# Designing a nanobody against a cupin barrel protein

The target is the Cupin 2 conserved barrel domain-containing protein from Roseobacteraceae.

Target sequence: MALNLIELLTAPDGQPFLDSSDVEFRSSNNDLMGKMARMSEPTSCRHMVFIELPAGFQSTTRVPDCDQIAVVLSGRLRIVATEGAVRSVQAGEVFRLPRAETSSHTLEVVGQETVTIMVVQA

Starting nanobody, numbered sequentially along the chain: DVQLVESGGGLVQPGGSLRLSCAASGRVDSLVLYGWFRQAPGKEREFVVAILIDGSTKDAVSLEGRFTISRDNAKNTVYLQINSLRPEDTAVYYCASGLTYNVRRVNNPRSYDYWGQGTLVTVSS

All structures and binding effects here are model predictions, and experiments might show something different.

## 1. What do D29N+N102R do?

Prediction: The pair is expected to reduce affinity sharply, leaving no reliable pose. In the starting design, CDR1's D29 forms a salt bridge with target R76, while CDR3's N102 rests against target F17 and L18 and hydrogen-bonds to the L18 backbone. Removing the charge at 29 or adding a long cation at 102 could each be responsible.

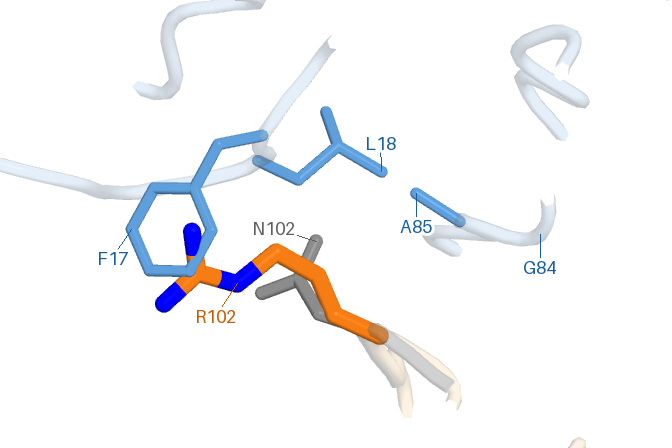
N102R is overlaid on the earlier pose near F17, L18, G84 and A85, with the old side chain gray, the new one orange and target residues blue. Here and below, any dashes link polar atoms that lie close in one sampled model; only those that persist from model to model count as bonds in the text.

## 2. How does V32R fare?

Prediction: It scores far below the starting design, and its placement is uncertain. V32 in CDR1 sits against target R78 and V86. Arginine probably crowds this spot and is repelled by R78.

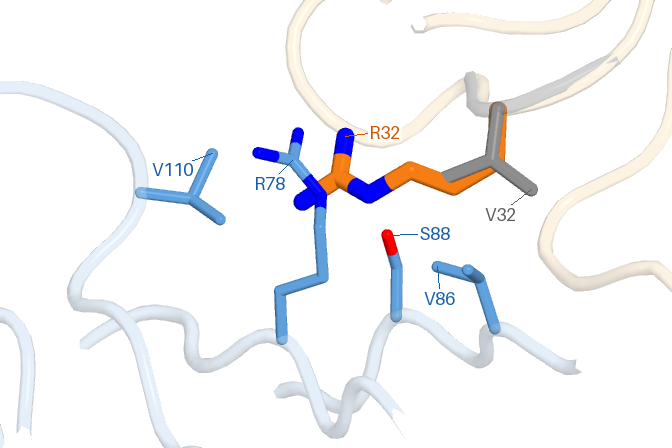
V32R is superimposed on the earlier pose beside target R78, V86, S88 and V110.

## 3. What follows from V103N?

Prediction: Predicted binding is reduced. At this CDR3 position, both side chains touch target G84, and the backbone hydrogen bond to it persists. The contacts therefore leave the decline unexplained.

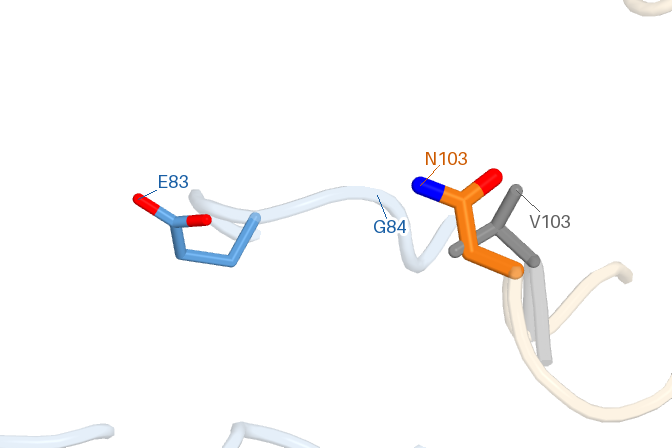
V103N is shown with target E83 and G84.

## 4. How do N102Y+R104H affect binding?

Prediction: They are predicted to impair binding severely, with no dependable pose. In CDR3, R104 normally pairs with target D13 and touches Q15. Histidine, shorter and mostly neutral, is a poor substitute in a salt bridge, while tyrosine may be too bulky for N102's place by target F17 and L18.

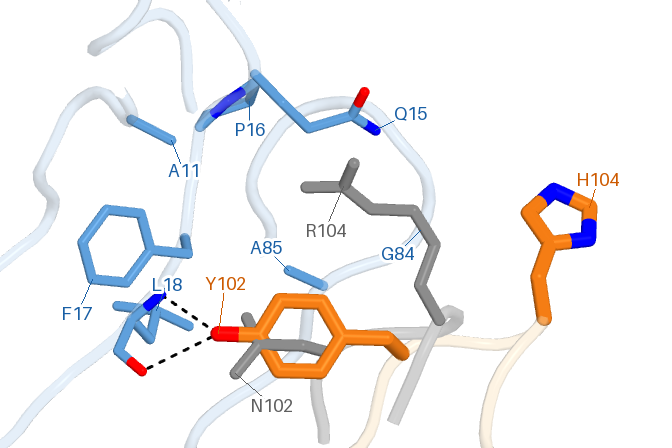
N102Y+R104H appear near target Q15, F17, L18 and G84.

## 5. What happens with L99P+V103W?

Prediction: This design scores far below the start and cannot be placed with confidence. CDR3's L99 and V103 make backbone hydrogen bonds with target S88 and G84, respectively. Proline lacks an amide hydrogen and could disrupt this strand-like pairing, though tryptophan's bulk may also contribute.

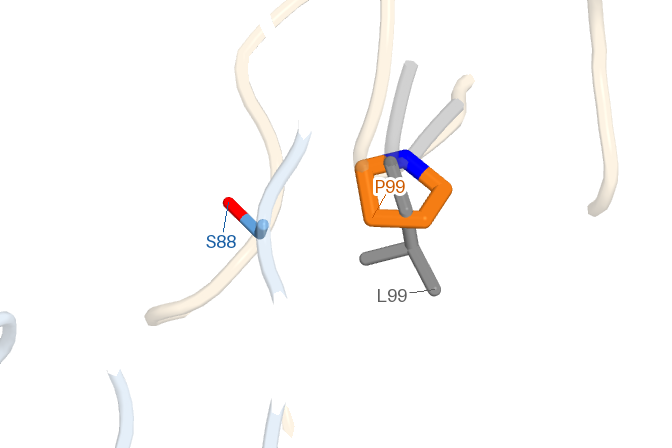
L99P is laid over the earlier pose next to target S88.

## 6. What is the effect of R27K+N102L?

Prediction: Predicted binding is greatly reduced, and the pose is unreliable. R27 in CDR1 hydrogen-bonds to target Q90, which the shorter lysine may struggle to reach. Leucine at 102 has no polar group to bond with the target L18 backbone. Their separate effects are unknown.

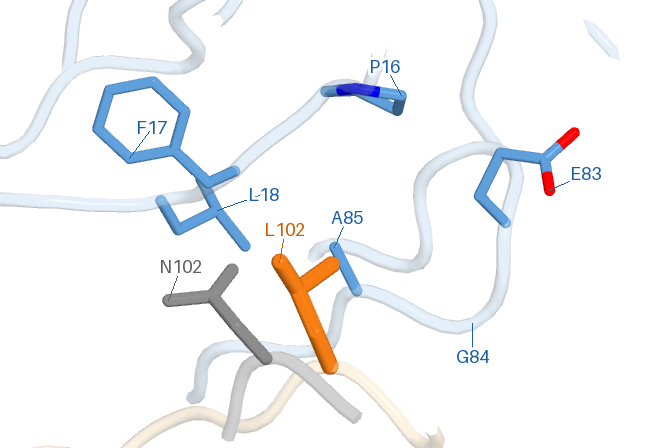
N102L is shown among target residues including F17, L18 and G84.

## 7. Where do S30P+Y101D lead?

Prediction: A large drop in affinity is expected, with no trustworthy pose. The backbone of CDR1's S30 bonds to target S88, an arrangement proline could disturb. CDR3's Y101 lies against target G84 and V86, where aspartate would put a charge on a largely nonpolar surface.

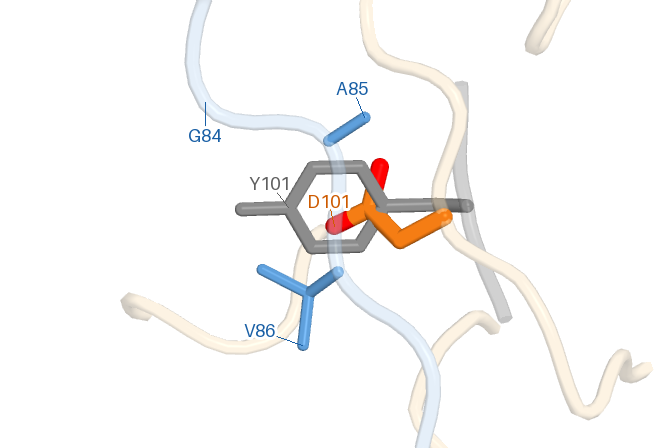
Y101D is drawn with target G84, A85 and V86.

## 8. What do I53Y+N107D change?

Prediction: The pair is predicted to improve binding and becomes the running best. In CDR2, I53 only rests against target R78. Y53 hydrogen-bonds to target R78 and E108 and packs against both, as well as V86. Binder S30 also gains a hydrogen bond to target R76.

Position 107 in CDR3 has no lasting target contact before or after. Tyrosine's ring and hydroxyl are the likelier source of the gain, but neither mutation is tested alone.

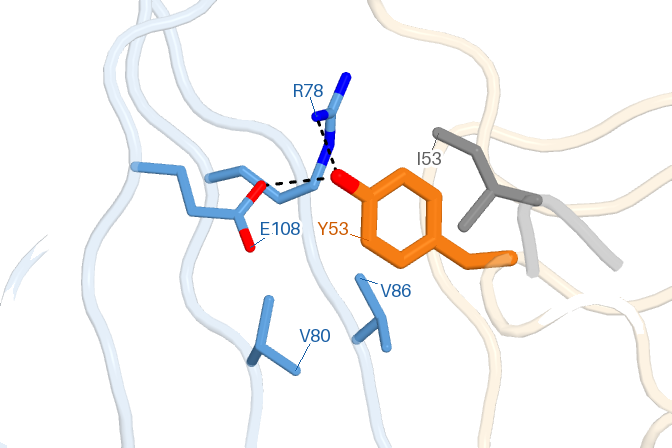
I53Y is shown with target R78, V80, V86 and E108.

## 9. How do D29F+Y53L compare?

Prediction: They score far below the running best, without a credible pose. Phenylalanine cannot replace D29's salt bridge to target R76, and leucine cannot supply Y53's hydrogen bonds to target R78 and E108. Either loss of polar pairing could matter.

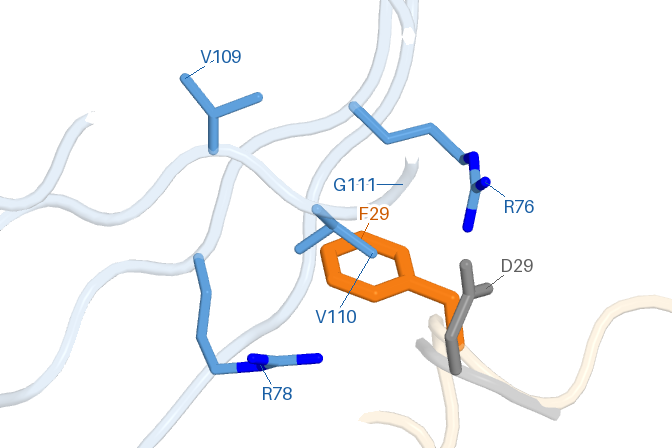
D29F is overlaid on the earlier pose near target R76, R78 and V110.

## 10. What comes of R27K+T100D?

Prediction: Predicted binding is much reduced, and no pose is convincing. T100 in CDR3 lies against target R87 and hydrogen-bonds to it. Aspartate might seem a natural partner for arginine, but it gives up threonine's methyl group and is costly to bury. R27K, which may disturb the bond to target Q90, is again a possible cause.

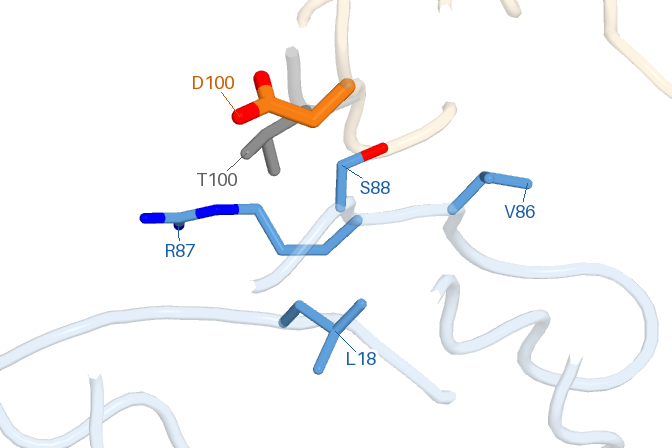
T100D appears with target L18, V86, R87 and S88.

## 11. What does V32T do?

Prediction: It is expected to reduce affinity greatly, leaving the pose in doubt. Threonine has nearly valine's shape, with a hydroxyl replacing a methyl. This suggests that the spot against target R78 and V86 needs nonpolar character as well as a suitable size.

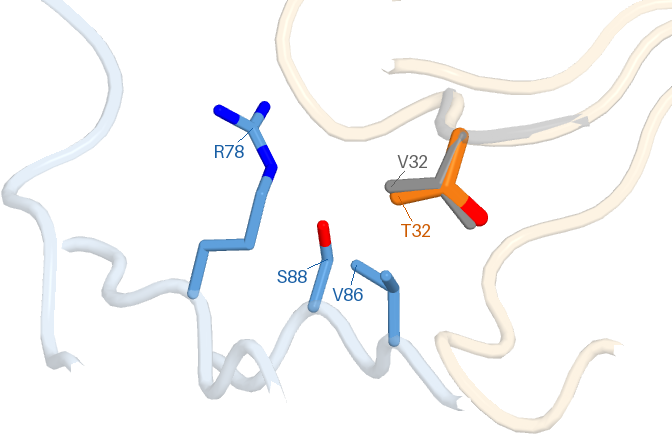
V32T is superimposed on the earlier pose beside target R78, V86 and S88.

## 12. How do V28A+L52M fare?

Prediction: This design scores above the running best and replaces it. Neither position 28 in CDR1 nor 52 in CDR2 touches the target consistently, before or after. Binder T100 does pick up packing against target L18, so the loops may settle differently, but the contacts offer no direct explanation.

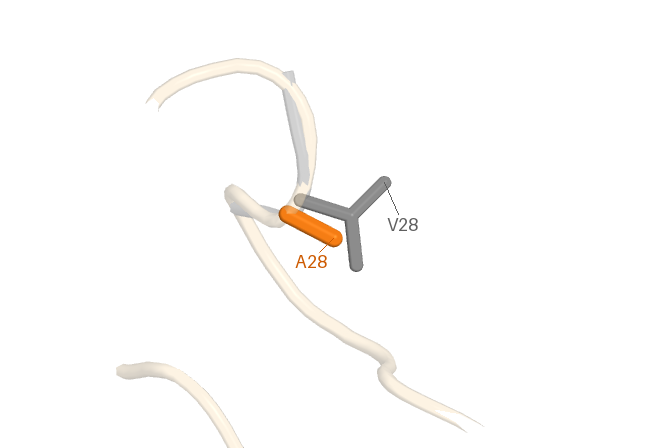
V28A is shown with no target residue close enough to draw.

## 13. What is the effect of Y101V?

Prediction: The mutation is expected to enhance affinity and joins the running best. Y101 spreads across target G84, A85 and V86. V101 keeps only the packing and backbone hydrogen bond with V86, and binder V103 loses its backbone bond to G84. The contacts alone do not explain the gain; valine's preference for extended backbones may suit pairing with the target strand.

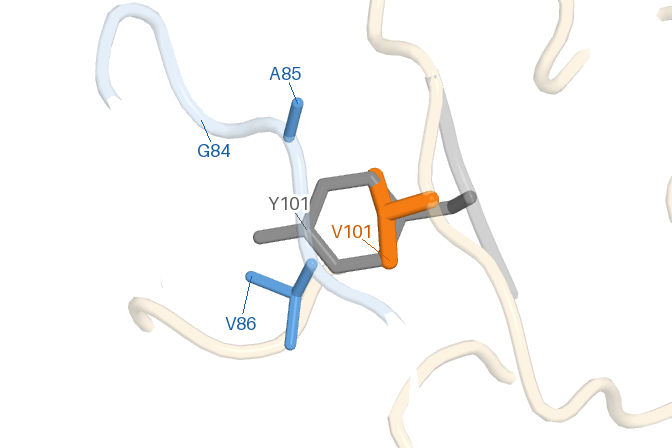
Y101V is drawn beside target G84, A85 and V86.

## 14. What happens with L99Y+R104L?

Prediction: Together they are predicted to impair binding greatly. Y99 retains leucine's packing and backbone bond with target S88, but L104 loses the salt bridge to target D13 and has no stable contact left. Binder D29 also slips off target V110. The missing salt bridge is a plausible cause, though tyrosine may share responsibility.

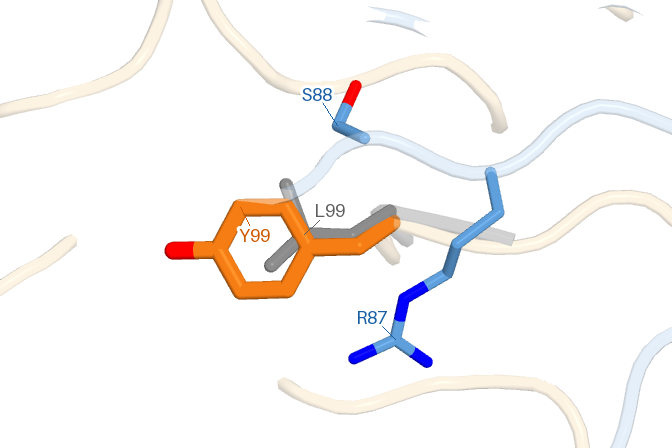
L99Y is shown with target R87 and S88.

## 15. What follows from S30T+V32I?

Prediction: The design scores far below the running best. T30 keeps the backbone bond to target S88 but loses serine's bond to R76. I32 leaves target R78 and lies against V86, R87 and S88. Binder D29 loses its backbone hydrogen bond with R78, although V103 recovers its bond to G84. The slightly larger side chains may displace CDR1.

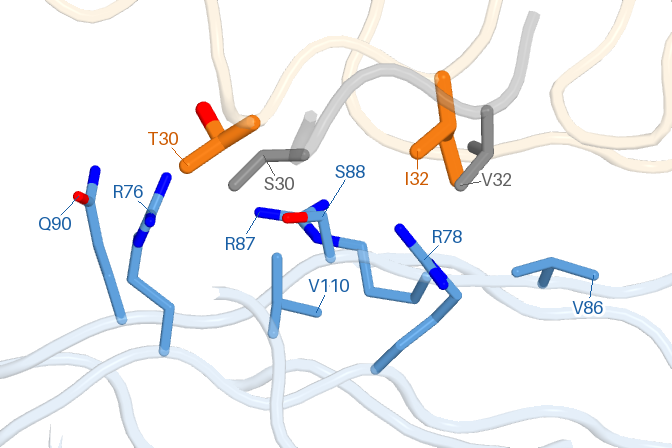
S30T+V32I appear among target residues including R76, R78, V86 and S88.

## 16. How do S30W+V101H affect binding?

Prediction: Predicted binding is strongly reduced. W30 touches target R76, S88, V89 and Q90 but gives up the hydrogen bond to R76. H101 bonds to the target G84 backbone but loses valine's packing on V86. Binder R27 and D29 also lose packing against target R76 and V110, respectively, suggesting that the new contacts come at the expense of CDR1's fit.

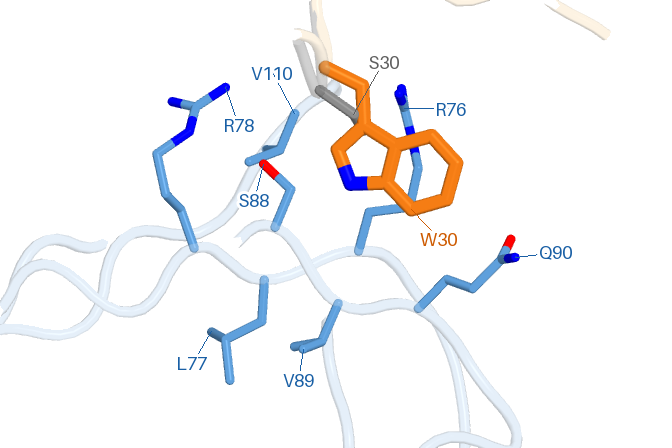
S30W is shown near target R76, S88, V89 and Q90.

## What this target wants from a binder

The best design carries V28A+L52M+I53Y+Y101V+N107D. It scores far above the start and has a confidently modelled interface.

Final sequence: DVQLVESGGGLVQPGGSLRLSCAASGRADSLVLYGWFRQAPGKEREFVVAIMYDGSTKDAVSLEGRFTISRDNAKNTVYLQINSLRPEDTAVYYCASGLTVNVRRVDNPRSYDYWGQGTLVTVSS

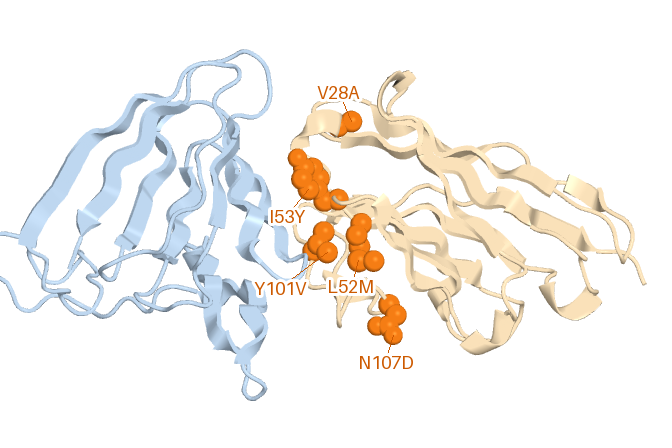
The final complex shows the target in pale blue, the binder in pale orange and side chains that differ from the start as orange spheres.

Around target R76 and R78, the predictions favor an acidic D29, a small polar S30 and a compact nonpolar V32, with R27 reaching target Q90. At binder position 53, they favor tyrosine, whose ring and hydroxyl can engage target R78, V86 and E108.

In CDR3, they favor backbone pairing of L99 and V101 with target S88 and V86, a neutral T100 against R87, and valine over asparagine at 103. Binder N102 offers a small polar group to the target L18 backbone, R105 rests on F17, and R104 supplies a positive charge for D13.

The predictions argue most directly against charge or polarity at binder position 32. Evidence from paired mutations also discourages proline at 30 or 99, extra bulk at 30 or 102, and removal of the salt bridges made by D29 and R104.